Researcher: The target is Arabidopsis thaliana RNA polymerase II C-terminal domain phosphatase-like 3 (CPL3): FASQKLSLVLDIDHTLLNSAKFNEVESRHEEILRKKEEQDREKPYRHLFRFLHMGMWTKLRPGIWNFLEKASKLYELHLYTMGNKLYATEMAKLLDPKGVLFNGRVISKGDDGDPLDGDERVPKSKDLEGVMGMESSVVIIDDSVRVWPQHKMNLIAVERYLYFPCSRRQFGLLGPSLLEL

The starting nanobody, numbered sequentially, is: EVQLVESGGGLVQPGGSLTLSCAASGFTFSDYWLAWYRQAPGKKRELVAGIYDNGDTWYDDSVKGRFTISRDNAKNSVYLQMNSLRAEDTAVYYCARDEASYGEIYTDVWGQGTLVTVSS

A model of the two together, with the target as the first chain:
């Protein structure tokens, strides 16, 4: 009972980072990404990763490392994704390589559906059932309001982080992505 | 038309072994992550083991050293070798496919399941 921290529930995709599959990235952008990734490896805290085993590029939101360090001192951190457990585990390792931030507080919904019920095969929303503490003492940071049909008073909606051109297109946005600027 | 069909379940004594198979059809098998889940009576479905498209594996702590997931891309199949079975391994085992959407990975296809009963 030495810790009296509030709970902070963090969405992953488009909140802390943006990912794109290799086959969603054009050749000209792949060349740019490889160069940027090489330069990023020289820095003490990396923000751009090429994951061969996942077939994905992942770009961390600017300021993420400083944010996680400071937030961990004030909050018990939880990751909460609509992705499945394999994906959530990979992203948790990326965001917490020493295993000291989340301590297993990783919630994934992408594999919670009912395999025998077509209407519920893929979960559509998040809730706080798996998050310890009083509901009034939980803060949620997420780019998507609609996945929280309950708990809107706890939600701090953030601007969606869209680094890759394919991600902008998937949300129907025009103009250049952050990669292209 | 995407399908996953499990087989190989049955009754086995504690300490025994079984091999589960999952035959896939209707998609480019080598491009996808595959996994085995299980659901014991009255319990929530849980991830048992996963295998990435490059063949790297992941195991839940409860099965490490006893279970081995593998894939054969030429046969569009994923397997779960289960050794040193225990009563708590009794469950319906499901084969699952992972798919990417909006930059995240979720499980979009499930098999019908195969029952494994570990009992003396």
């Amino acid at each position: 009972f030495a810790s009296q921290k509030l709970s902070l529930v963090l969405d992953i995709d488009h909140t802390l980072l943006n990912s794109a599959k290799f086959n969603e990235v054009e050749s000209r952008h792949e060349e740019i990404l490889r160069k940027k990734e090489e330069q990023d490896r020289e820095k003490p805290y990396r923000h751009l990763f090429r994951f061969l085993h996942m077939g994905m590029w992942t770009k961390l939101r600017p300021g993420i490392w400083n944010f996680l360090e400071k937030a961990s001192k004030l909050y018990e951190l939880h990751l909460y994704t609509m992705g499945n457990k394999l994906y959530a585990t990979e992203m948790a390792k990326l965001l917490d390589p020493k295993g000291v931030l989340f301590n297993g507080r990783v919630i994934s919904k992408g594999d919670d559906g009912d395999p025998l019920d077509g209407d519920e095969r893929v979960p559509k929303s998040k809730d706080l059932e798996g998050v310890m503490g009083m509901e009034s003492s939980v803060v949620i940071i997420d780019d998507s309001v609609r996945v929280w049909p309950q708990h809107k008073m706890n939600l701090i909606a953030v601007e969606r982080y869209l680094y890759f051109p394919c991600s902008r297109r998937q949300f129907g946005l025009l103009g250049p992505s952050l990669l292209e600027l | 038309e995407v399908q996953l069909v499990e087989s190989g379940g049955g009754l086995v004594q504690p300490g025994g072994s079984l091999t589960l198979s999952c035959a896939a059809s209707g998609f480019t098998f080598s491009d996808y992550w595959l996994a085995w889940y299980r659901q014991a009576p009255g319990k929530k479905r849980e991830l048992v083991a996963g295998i990435y498209d490059n063949g790297d594996t992941w195991y839940d702590d409860s099965v490490k050293g006893r279970f081995t997931i593998s894939r054969d891309n030429a046969k569009n199949s994923v397997y779960l070798q289960m050794n040193s079975l225990r009563a708590e391994d009794t469950a319906v085992y499901y084969c699952a496919r992972d798919e990417a959407s909006y930059g995240e990975i979720y499980t979009d296809v499930w098999g019908q399941g195969t029952l494994v009963t570990v009992s003396s």

Modeller: All structures and outcomes here are computed predictions, not measurements, and real binding may differ.

Researcher: Give me a call on N54S in CDR2: keep, cut, or indifferent?

Modeller: Keep; predicted binding improves greatly, and this becomes the baseline. Asparagine only rests against target H53, whereas serine also hydrogen-bonds to its backbone. The shorter side chain plausibly puts a donor at the right distance. Elsewhere, binder W33 gains contact with target M56.

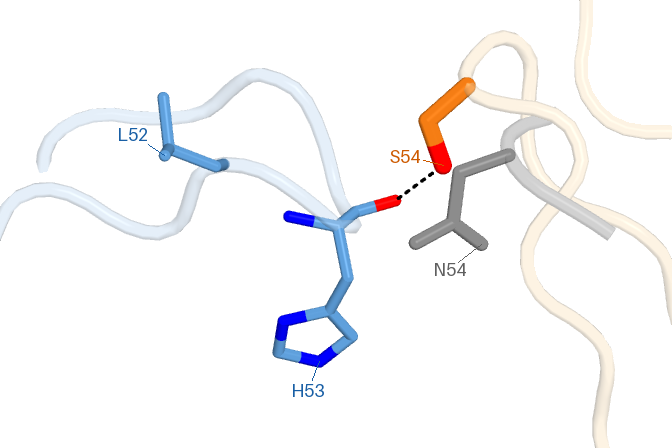
N54S beside target L52 and H53, with the old side chain gray, the new one orange and target residues blue. The close-ups each come from a single predicted structure, whose polar contacts are dashed; the text follows the consensus of the predictions, so the two can differ.

Researcher: In what direction, if any, would D98N in CDR3 move binding?

Modeller: Downward in the prediction, so D98 stays. Both acid and amide hydrogen-bond to target N84. The change removes a negative charge, and binder Y106 loses contact with target V122, but the contacts offer no clear explanation.

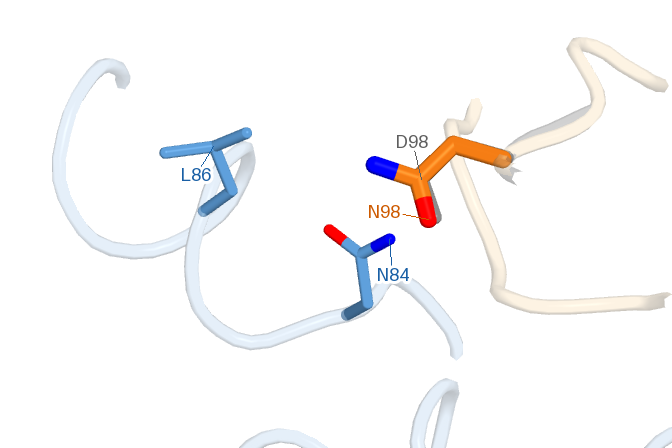
D98N near target N84 and L86.

Researcher: Is binding preserved, improved, or reduced following D56Q+Y102L, in CDR2 and CDR3?

Modeller: Preserved, as modelled, and neither change is carried forward. Glutamine lies against target H53 as aspartate does. Leucine retains tyrosine's packing with target Q170 and F171 and its backbone hydrogen bond to H14, though not the one to Q170. Both replacements seem to cover much the same surface.

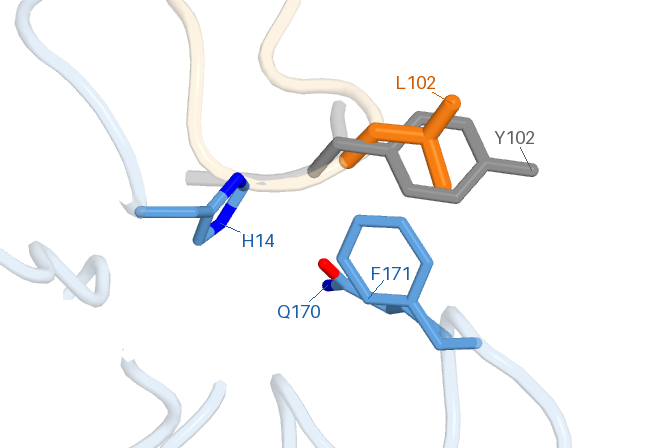
Y102L with target H14, Q170 and F171.

Researcher: Keep, cut, or indifferent on D53S+D98T?

Modeller: Cut; predicted binding worsens. In CDR2, D53 forms a salt bridge with target K21 that neutral serine cannot replace. In CDR3, threonine loses the hydrogen bond to target N84. A new salt bridge from binder D60 to target K85 apparently fails to compensate, and I cannot assign the decline to either change alone.

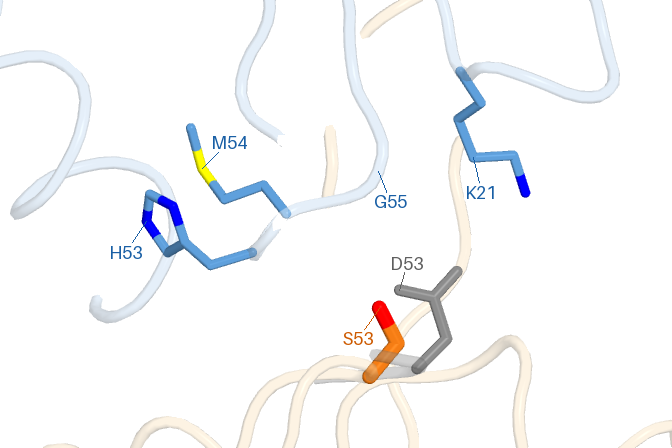
D53S near target K21, H53, M54 and G55.

Researcher: Which way, if any, would D98S+T107N, both in CDR3, move binding?

Modeller: Upward, by the prediction, and both join N54S in the baseline. Each position still hydrogen-bonds to target N84. At 107, a bond from the asparagine side chain to the backbone of target G110 replaces a backbone-to-backbone one, and packing against target D111 disappears. The pair may fit this polar patch better, but neither earns separate credit.

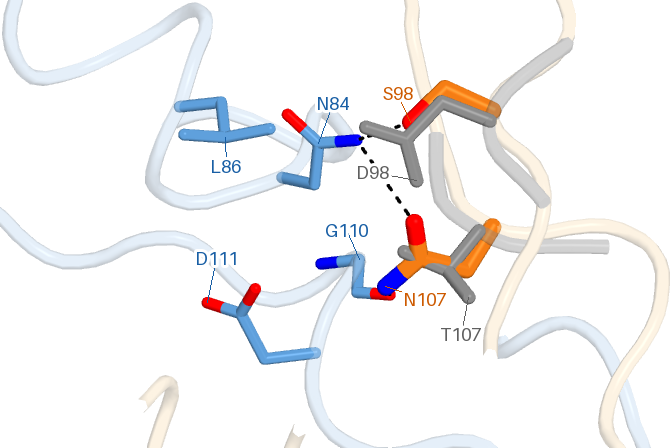
D98S+T107N with target N84, L86, G110 and D111.

Researcher: On that baseline, does Y102L alone preserve, improve, or reduce binding?

Modeller: It is expected to preserve it, so tyrosine stays. Either residue touches target Q170 and bonds to it through the binder backbone, and leucine adds contact with target F171. A backbone bond needs no particular side chain, which may be why the aromatic ring looks dispensable in both leucine candidates.

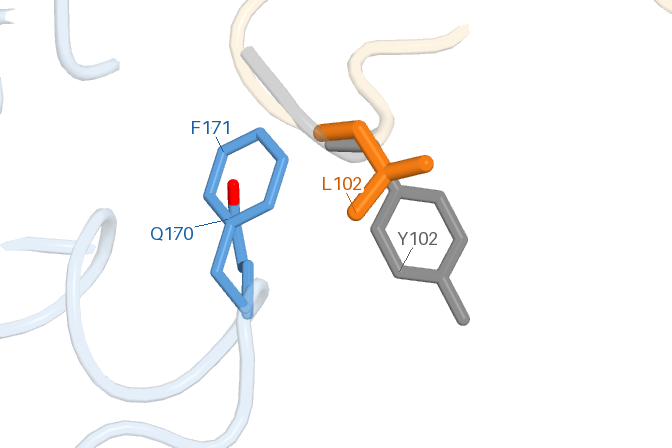
Y102L beside target Q170 and F171.

Researcher: What is your call on I105G in CDR3?

Modeller: Indifferent; computed binding is flat, and I105 remains. Glycine gives up isoleucine's hydrophobic contacts with target M56 and Y87. However, it retains the backbone pairing with target N84 and adds further hydrogen bonding to that residue, which may offset the missing side chain.

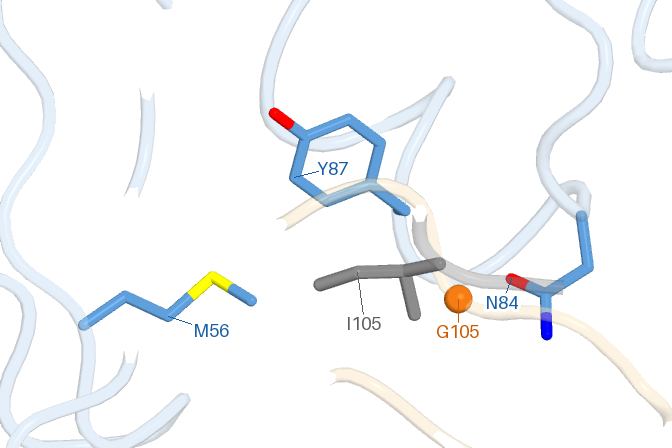
I105G with target M56, N84 and Y87.

Researcher: In what direction would I105N move binding?

Modeller: No direction; the prediction stays put, as does the baseline. Asparagine loses target M56 but still meets Y87, and its backbone bonds to N84 as glycine's does. With such different residues faring alike, I infer that this position works largely through its main chain.

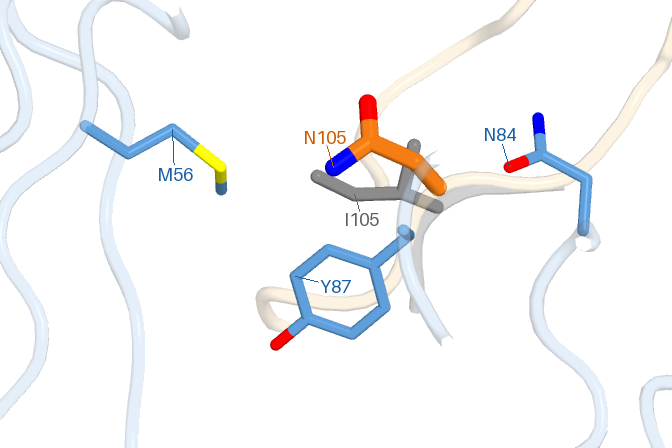
I105N with target M56, N84 and Y87.

Researcher: Is binding preserved, improved, or reduced following D56S in CDR2?

Modeller: Slightly improved in the prediction, and S56 enters the baseline. Aspartate sits against target H53, while serine hardly reaches it, so no new contact explains the gain. Glutamine also removes the charge, without benefit alongside Y102L. Smaller size could therefore matter, though that is tentative.

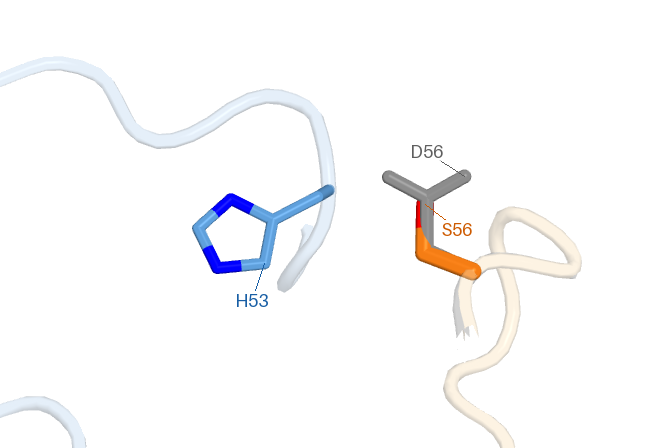
D56S near target H53.

Researcher: Give me a call on Y52S+E104M, in CDR2 and CDR3.

Modeller: Cut; modelled binding worsens sharply. Y52 lies against target H53 and M54 and hydrogen-bonds to E90, whereas serine only grazes H53. Methionine at 104 removes a negative charge close to target D11 and D13, which sounds helpful, and contacts M82 and Y87. But it forfeits glutamate's hydrogen bond to the backbone of target G83. Binder W33 also loses much of its contact. Either change, or both, could be responsible.

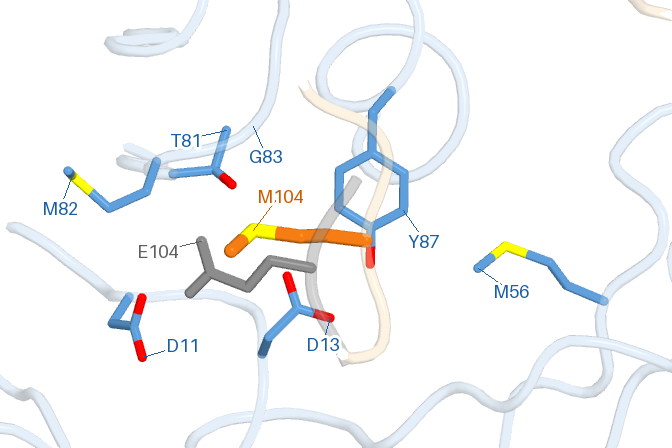
E104M among target D11, D13, M82, G83 and Y87.

Researcher: Which way would A100S in CDR3 move binding?

Modeller: Neither way, as computed, so alanine stays. Both residues only skim target K21 and E24. The added hydroxyl finds no hydrogen-bond partner on the target, consistent with a peripheral position that accepts either small, neutral side chain.

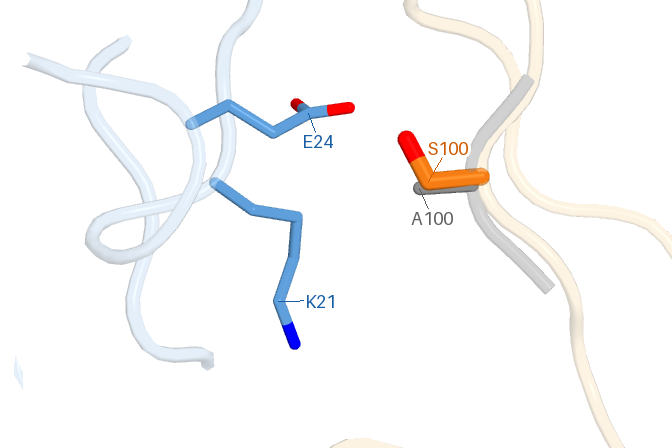
A100S near target K21 and E24.

Researcher: And with A100D, is binding preserved, improved, or reduced?

Modeller: Reduced, in the prediction, and the change is dropped. Aspartate makes fuller contact with target K21 than alanine does, but forms no salt bridge and brings its charge close to target E24. Repulsion would explain why it costs something when serine does not.

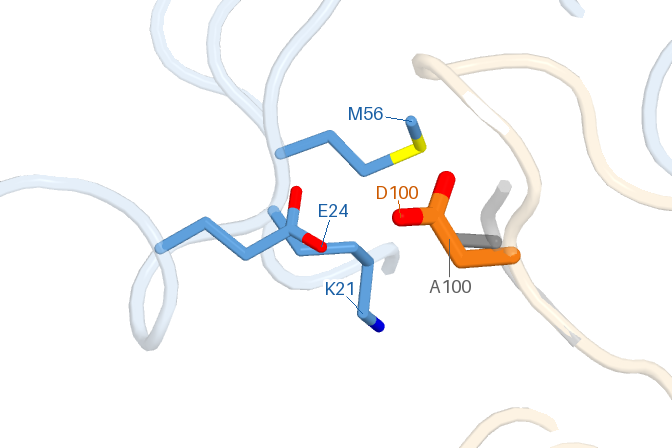
A100D near target K21, E24 and M56.

Researcher: Keep, cut, or indifferent on W33M in CDR1?

Modeller: Cut; predicted binding falls steeply. Tryptophan spans target M54, M56, L86 and Y87 and hydrogen-bonds to the M54 backbone. Methionine retains only L86. Although hydrophobic, it has neither the broad ring nor its NH donor, and this patch probably rewards that combination.

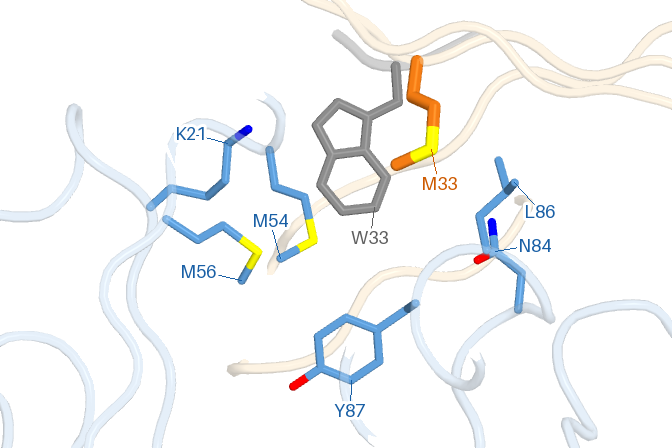
W33M with target M54, M56, L86 and Y87.

Researcher: In what direction, if any, would G103T in CDR3 move binding?

Modeller: Downward, as modelled, so glycine stays. Threonine touches target F171, but the backbone hydrogen bonds from binder positions 103 and 102 to target Q170 both disappear. Glycine may permit a loop shape that a branched side chain disfavors.

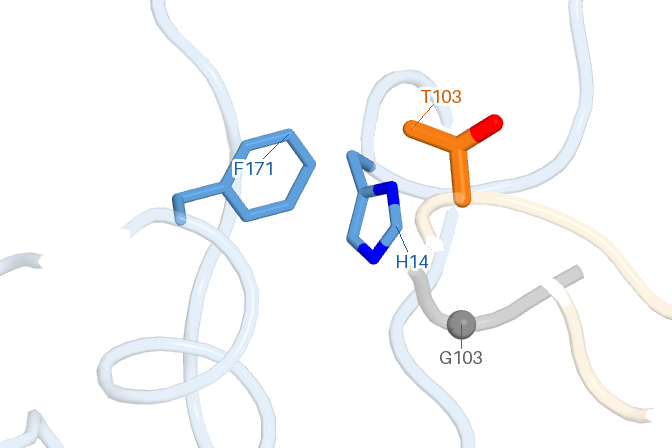
G103T near target H14 and F171, with the old binder laid onto the new pose.

Researcher: Which candidate is best overall?

Modeller: The one carrying N54S+D56S+D98S+T107N. It is predicted to bind far better than the start, with a confidently modelled interface. Its sequence is: EVQLVESGGGLVQPGGSLTLSCAASGFTFSDYWLAWYRQAPGKKRELVAGIYDSGSTWYDDSVKGRFTISRDNAKNSVYLQMNSLRAEDTAVYYCARSEASYGEIYNDVWGQGTLVTVSS

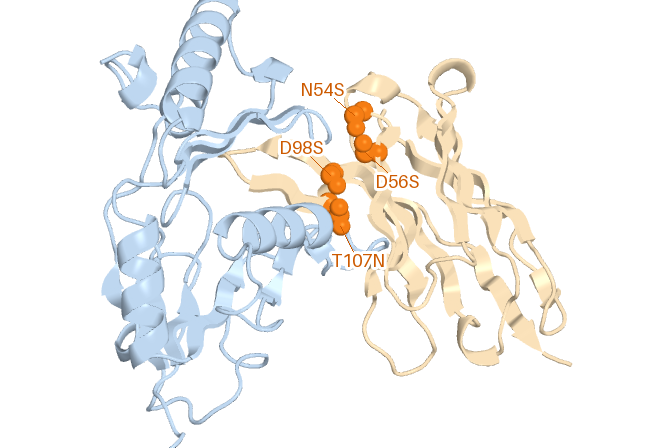
The whole final complex, with the target pale blue, the binder pale orange and the side chains of N54S+D56S+D98S+T107N as orange spheres.

Researcher: What does this target want from a binder?

Modeller: The predictions favor tryptophan at binder position 33, covering target M54, M56, L86 and Y87. Beside target H53, they favor small polar residues: serine at 54 strongly, for what appears to be its bond to the backbone, and at 56 slightly. They also support retaining binder Y52 facing target E90, D53 facing K21, and E104 facing G83, though that evidence comes from paired changes.

In CDR3, they favor S98 and N107 together around target N84, glycine at 103, and a small neutral residue at 100. Position 102 tolerates leucine, and 105 tolerates glycine or asparagine. The binder framework contributes modelled contacts too, with Y37, R45, Y94 and W110 along the target loop from D111 to P115, but no candidate tests them.

The changes they disfavor are methionine at 33, an acid at 100 next to target E24, threonine at 103, D98N alone, and the pairs D53S+D98T and Y52S+E104M, both of which give up specific polar contacts.